Q: A loop tyrosine, with a glycine and a second tyrosine just after it, marks this site on a DeoR/GlpR family DNA-binding transcription regulator from Varibaculum. The binder is a helical miniprotein of 63 residues.

Target sequence: MPVHSGGRRLQIEQTLAQFGQVSMRDLANRFEVSDETIRRDLDILAEQGKAKRVYGGAVTTREIAESQLAERMKINSEQKQQIAQRALSYIPEGAFTVFIDAGSSTAYFAKLLPDRADLLVVTNSAAIASAIGAATRNLKIHLIGGMLRESTLATVGALAVQSVRAIHPDLTILGTNGMDPLDGYTTADLEEAAVKRAMVQSSNRCLMLADSDKYGYTATVQFASPEEIEILISDKRLKEIAGKDLEKLAKKVFLA

Starting binder: SEEARKKILHYLRNIKRFAEVIERILEEGDGDDDESIYRIILLLMKIEHSARKIRQAIEEAAQ

What kind of evidence is there?

A: Every structure and binding effect here is computed, and none is measured. Each step makes substitutions in the binder and is compared with the running best.

Q: The first step changes glutamate 48 to tryptophan, on helix 2, where it has no steady target contact. What happens?

A: Predicted binding is about the same, so the starting design stays. The pose shifts, with Trp48 against target Asp26 and binder Met45 against target Thr15, but these new contacts bring no clear benefit.

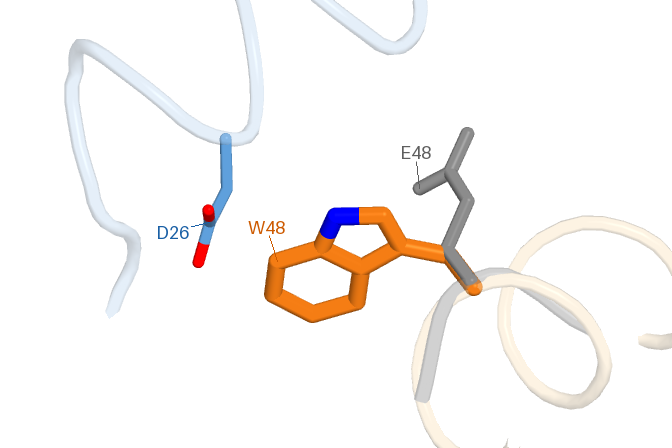
Glutamate 48 to tryptophan near target Asp26, with the old side chain gray, the new one orange and target residues blue. Throughout, dashed lines are the polar contacts of just the one model drawn; the discussion ignores those that don't recur across predictions.

Q: What about tyrosine 38 to phenylalanine? This helix 2 residue only grazes target Ile75 and Asp213.

A: That is a poorer predicted binder, and it is dropped. Phe38 lies on a different target patch, including Gln21, Val22 and Val54. Losing the hydroxyl may favor another placement of the binder.

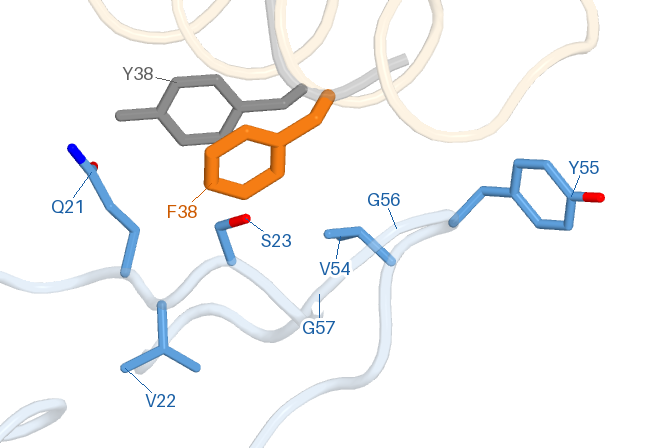
Tyrosine 38 to phenylalanine, with target Gln21 to Ser23 and Val54 to Gly57.

Q: On helix 1, Arg24 rests against target Glu240 and forms a salt bridge with it. What does arginine 24 to asparagine do?

A: The modelled interaction hardly changes, and arginine stays. Asn24 hydrogen-bonds to Glu240, so a neutral polar partner seems sufficient.

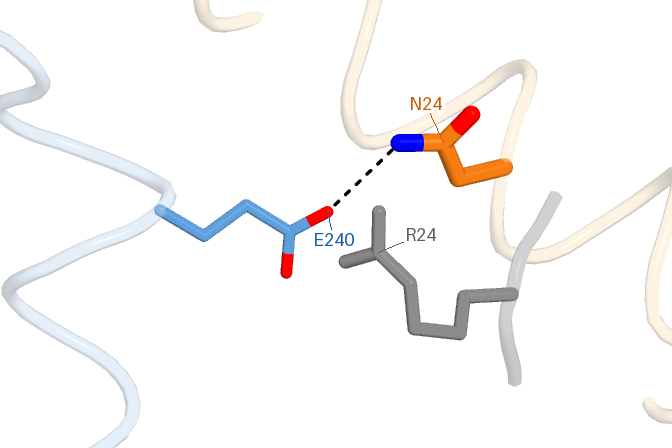
Arginine 24 to asparagine beside target Glu240.

Q: And arginine 17 to alanine? This helix 1 arginine hydrogen-bonds to the backbone of target Ile241 and Ala242, leans on Ala242 and pairs with Asp245.

A: It is predicted to destabilize the complex and is set aside. Ala17 touches only Ile241, the pose shifts, and binder Val21 loses Ile241. A methyl group cannot supply arginine's hydrogen bonds or charge, which probably explains the loss.

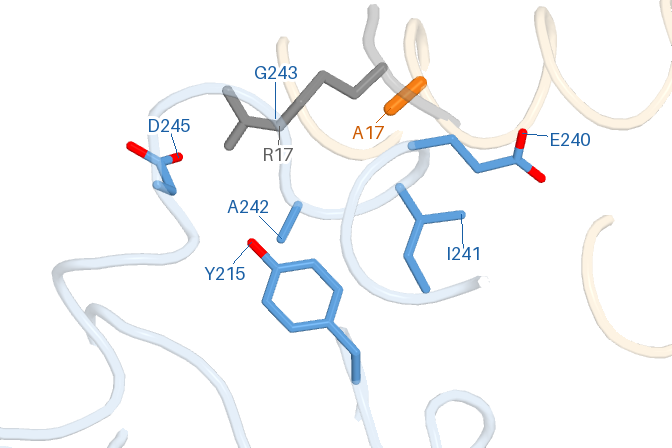
Arginine 17 to alanine, with target Ile241, Ala242 and Asp245.

Q: Lys46, on helix 2, hydrogen-bonds to the backbone of target Asp213 and Tyr215. How does lysine 46 to arginine fare?

A: It gives a predicted gain and becomes the running best. In a shifted pose, Arg46 keeps both bonds and also lies against target Gly216 and Tyr217. Its broad, flat guanidinium group probably covers this loop better than lysine's small tip.

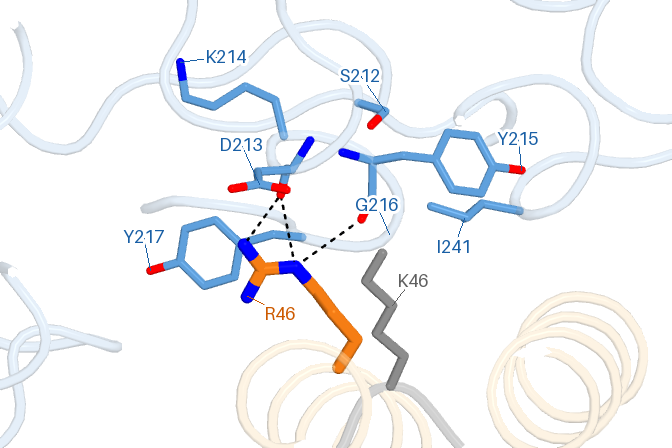
Lysine 46 to arginine along target Ser212 to Tyr217.

Q: Next come arginine 13 to histidine, glutamate 35 to aspartate, tyrosine 38 to histidine and methionine 45 to lysine. Of these, only Tyr38 has a steady contact, now a hydrogen bond to target Asp213. What follows?

A: The modelled interaction gets stronger, and all four are carried forward. Asp35 forms a salt bridge with target Arg237, His13 brushes target Asp245, and His38 and Lys45 have no steady partner. The new charge pair may help, but no substitution is tested alone.

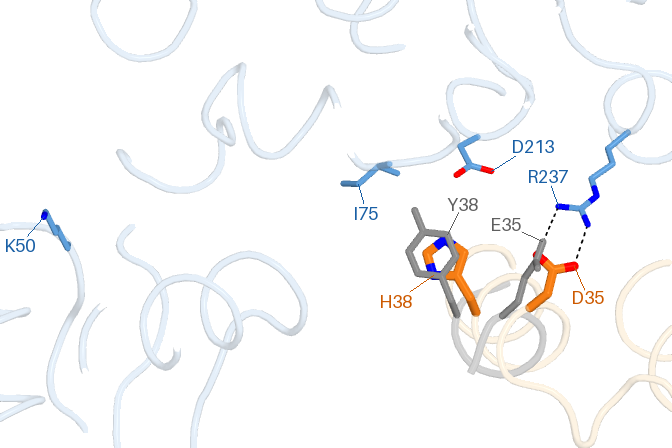
Tyrosine 38 to histidine and glutamate 35 to aspartate, with target Asp213 and Arg237.

Q: Suppose arginine 17 to asparagine, arginine 24 to tryptophan and arginine 46 to glutamine come together. The arginines contact target Ile241 to Gly243, Glu240, and the loop around Tyr215, respectively.

A: The predicted loss is large, and the variant is discarded. No reliable pose emerges. Removing three positive side chains from a largely acidic site could be responsible, though their shares are unknown.

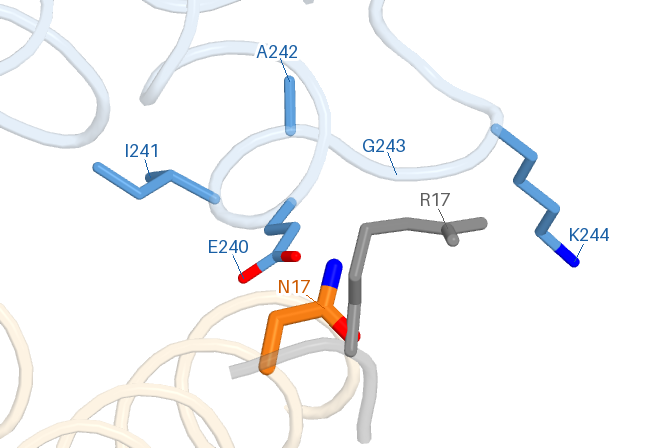
Arginine 17 to asparagine, with target Glu240 to Lys244.

Q: Phe18, on helix 1, sits against target Tyr215 and Ile241. What about phenylalanine 18 to tyrosine?

A: This is a much poorer predicted binder, so phenylalanine stays. Tyr18 keeps Ile241 but loses Tyr215, and binder Asn14 loses its hydrogen bond to target Asp180. The added hydroxyl probably fits badly in a snug, nonpolar spot.

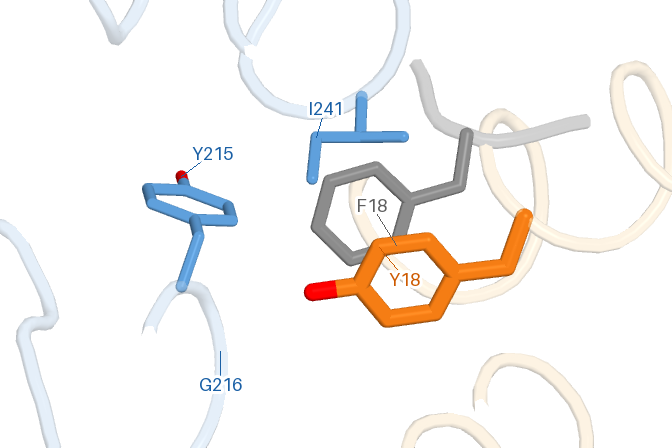
Phenylalanine 18 to tyrosine, with target Tyr215, Gly216 and Ile241.

Q: Now take histidine 10 to tyrosine, asparagine 14 to serine, leucine 42 to isoleucine and arginine 46 to lysine. His10 and Asn14, on helix 1, hydrogen-bond to target Asp180, and His10 also covers Pro181 and Leu182. Leu42 touches target Asp213, and Arg46 holds the Tyr215 loop.

A: The modelled interaction gets far weaker, and none is kept. Tyr10 retains Asp180 and reaches target Tyr215, and Ile42 still meets Asp213. However, Ser14 loses its bond, Lys46 loses Gly216 and Tyr217, and the Asp35 salt bridge goes. Undoing the earlier gain at position 46 probably contributes.

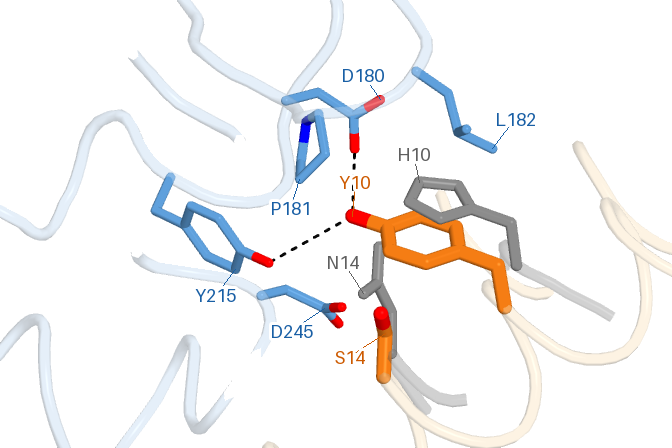
Histidine 10 to tyrosine and asparagine 14 to serine, with target Asp180 to Leu182, Tyr215 and Asp245.

Q: What of histidine 13 to arginine, asparagine 14 to serine, aspartate 34 to proline and alanine 57 to isoleucine? His13 grazes target Asp245, Asn14 bonds to target Asp180, and the other two have no steady contact.

A: The predicted effect is neutral, leaving the running best in place. None of the new residues holds the target, and the Asp35 salt bridge disappears, while binder Val21 regains target Ile241. Neither that bridge nor the Asn14 bond looks essential.

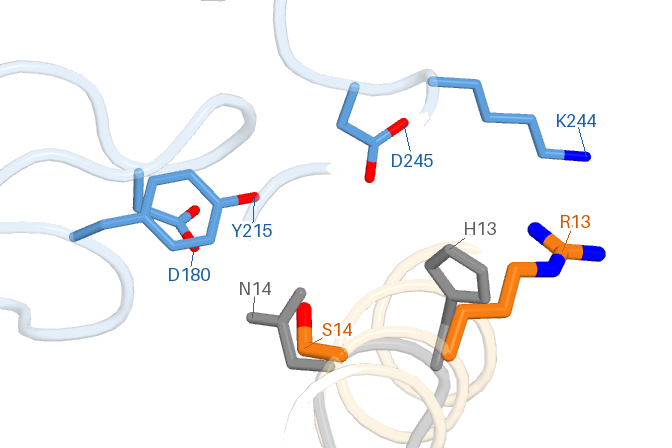
Asparagine 14 to serine and histidine 13 to arginine, with target Asp180, Tyr215, Lys244 and Asp245.

Q: Glu48 still has no steady partner. Does glutamate 48 to arginine matter?

A: Predicted binding stays level, and glutamate remains. The pose shifts, but Arg48 finds no partner either, suggesting that this position is indifferent to charge.

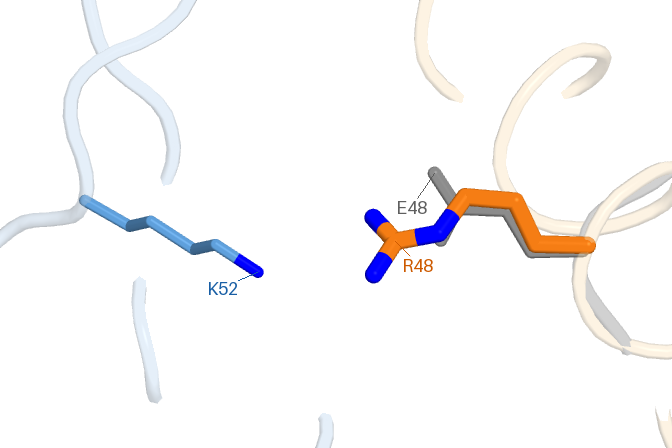
Glutamate 48 to arginine near target Lys52.

Q: Another step combines histidine 10 to tyrosine, phenylalanine 18 to valine and leucine 42 to lysine. The old residues contact target Asp180 to Leu182, Tyr215 and Ile241, and Asp213, respectively. What is the result?

A: The set is predicted to destabilize the complex severely and is dropped. The binder has no dependable placement. Valine may be too small to replace the Phe18 ring, but the other substitutions could matter too.

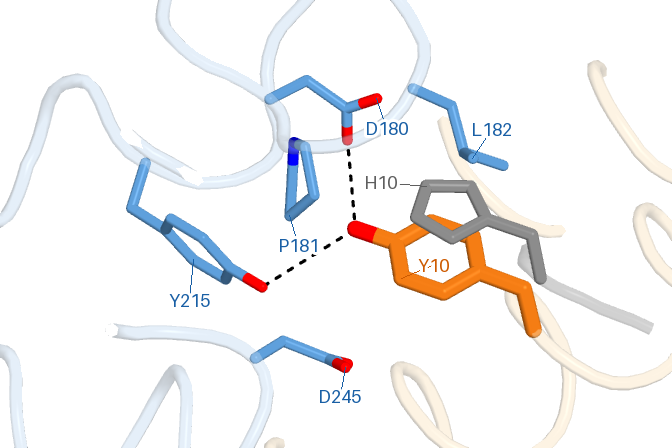
Histidine 10 to tyrosine, with target Asp180 to Leu182, Tyr215 and Asp245.

Q: And histidine 13 to glycine, leucine 42 to valine and arginine 46 to histidine? These residues currently meet target Asp245 lightly, Asp213, and the Tyr215 loop.

A: There is little predicted change, so the running best stands. Gly13 has no steady contact, Val42 keeps Asp213, and binder His38 gains a hydrogen bond to it. His46 bonds to the Tyr215 backbone and covers Gly216 and Tyr217, so another flat, polar group may do much of arginine's job.

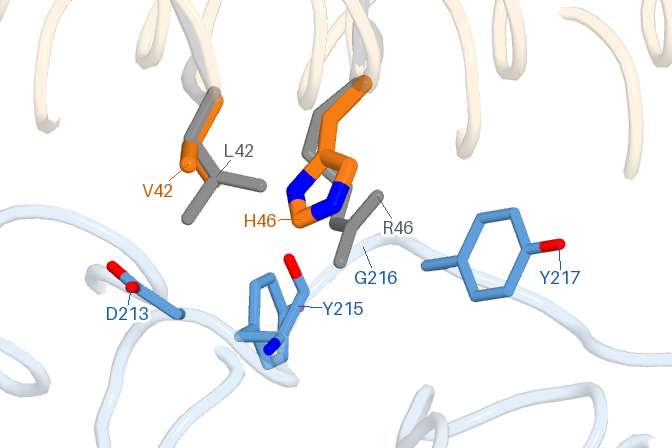
Arginine 46 to histidine and leucine 42 to valine, with target Asp213 and Tyr215 to Tyr217.

Q: What about arginine 46 to leucine alone, at the residue that both bonds to and covers that target loop?

A: The predicted effect is negative, and arginine stays. Leu46 touches only Tyr217. Its side chain cannot donate hydrogen bonds, and nonpolar contact alone seems insufficient here.

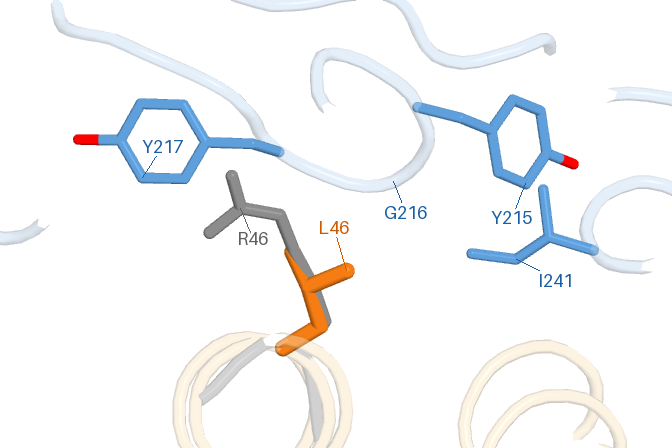
Arginine 46 to leucine, with target Tyr215 to Tyr217 and Ile241.

Q: Consider histidine 10 to glycine, phenylalanine 18 to tyrosine, aspartate 35 to leucine and serine 50 to glycine. On the target, His10 holds the Asp180 loop, Phe18 meets Tyr215 and Ile241, Asp35 pairs with Arg237, and Ser50 skims Gly216.

A: A large predicted loss rules this variant out. No trustworthy pose is found. Tyr18 is already costly alone, and the glycines may also loosen the helices.

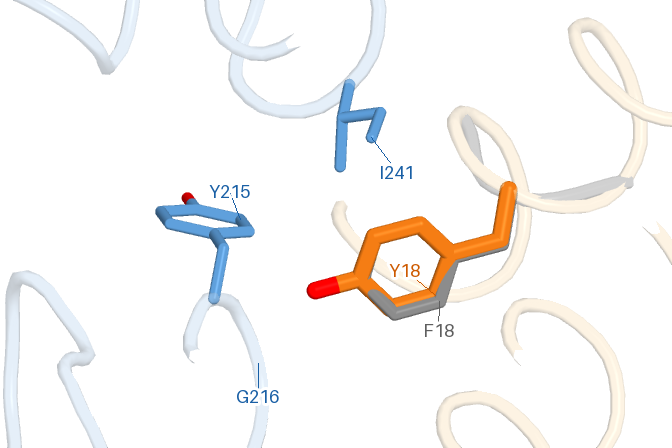
Phenylalanine 18 to tyrosine laid onto the earlier pose, with target Tyr215, Gly216 and Ile241.

Q: How about valine 21 to alanine, aspartate 35 to glycine and leucine 42 to alanine? They contact target Glu240, Arg237 and Asp213, respectively.

A: The modelled interaction gets much weaker, and the set is not adopted. Ala21 only brushes Glu240 and Ile241, while Gly35 and Ala42 lose their partners. Binder Arg46 gains a salt bridge with Asp213, which apparently cannot make up for shrinking three contacting side chains.

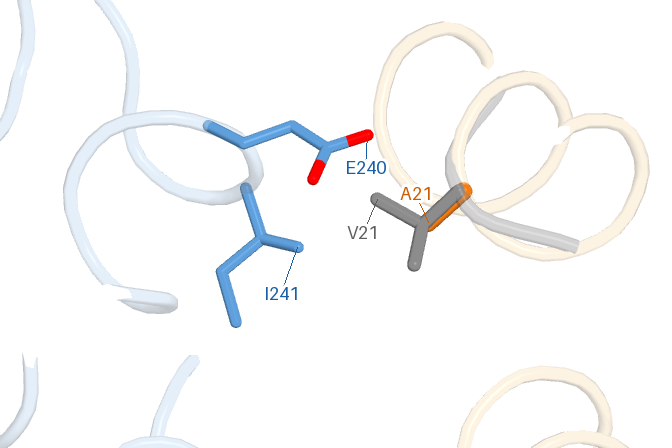
Valine 21 to alanine, with target Glu240 and Ile241.

Q: On helix 2, what do serine 36 to alanine, leucine 42 to valine and arginine 52 to glutamate do? Only Leu42 has a steady contact, with target Asp213.

A: They make a better predicted binder and become the running best. Val42 keeps Asp213, binder His38 hydrogen-bonds to it, and binder Leu43 reaches target Ile241, while Asn14 loses its bond. Ala36 and Glu52 have no steady partner. The helix may sit more closely, but Val42 also appears in a neutral step, so the cause is uncertain.

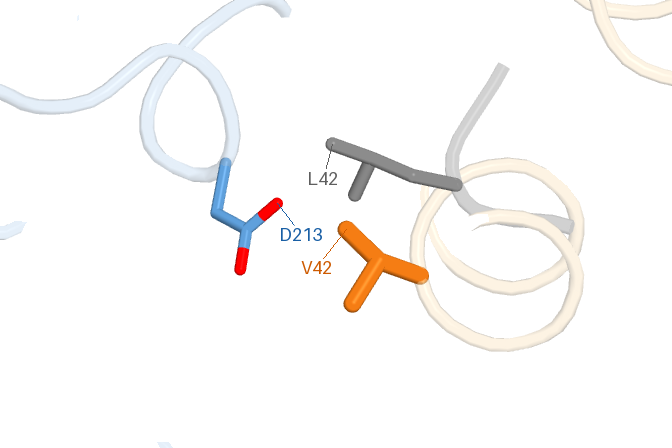
Leucine 42 to valine beside target Asp213.

Q: And arginine 24 to lysine, aspartate 33 to serine and glutamate 48 to arginine? Arg24 pairs with target Glu240, while Asp33, in the binder's loop, and Glu48 lack steady contacts.

A: Predicted binding is essentially unchanged, and these are not kept. Lys24 preserves the salt bridge, as its charge would suggest, and Ser33 and Arg48 remain unpartnered.

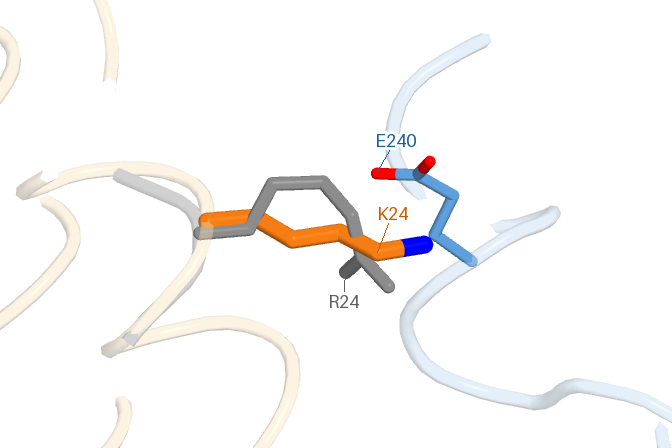
Arginine 24 to lysine beside target Glu240.

Q: Which design is best overall?

A: The one carrying His13, Asp35, Ala36, His38, Val42, Lys45, Arg46 and Glu52. It is a far better predicted binder than the start, with a confidently modelled interface.

Final binder: SEEARKKILHYLHNIKRFAEVIERILEEGDGDDDDAIHRIIVLLKRIEHSAEKIRQAIEEAAQ

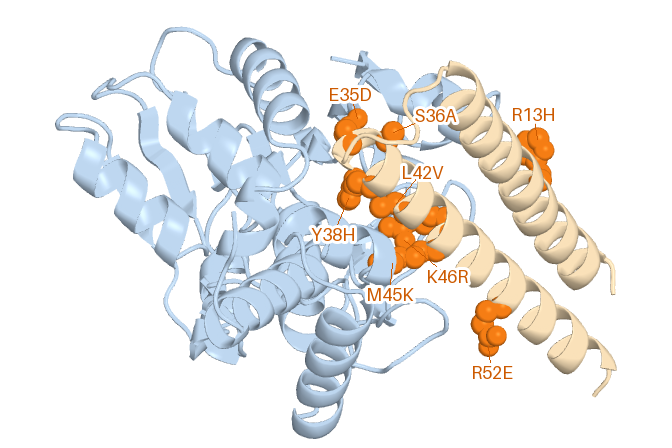
The whole final complex, with the target pale blue, the binder pale orange and side chains that differ from the start as orange spheres.

Q: What does this target want from a binder?

A: The predictions favor phenylalanine at binder position 18, against target Tyr215 and Ile241, and arginine at 17, by Ala242 and Asp245. Position 46 needs a flat hydrogen-bond donor along the Tyr215 loop, with arginine best supported.

Binder His10 on the Asp180 loop, Val21 on Glu240 and valine or leucine at 42 on Asp213 look worth keeping, though they change only in groups. His49 meets target Tyr217 and Thr218 but is untested. Position 24 accepts several polar partners for Glu240, and 48 is permissive.

The predictions argue against tyrosine at 18, alanine at 17, leucine or lysine at 46, phenylalanine at 38, and shrinking several contacting side chains at once.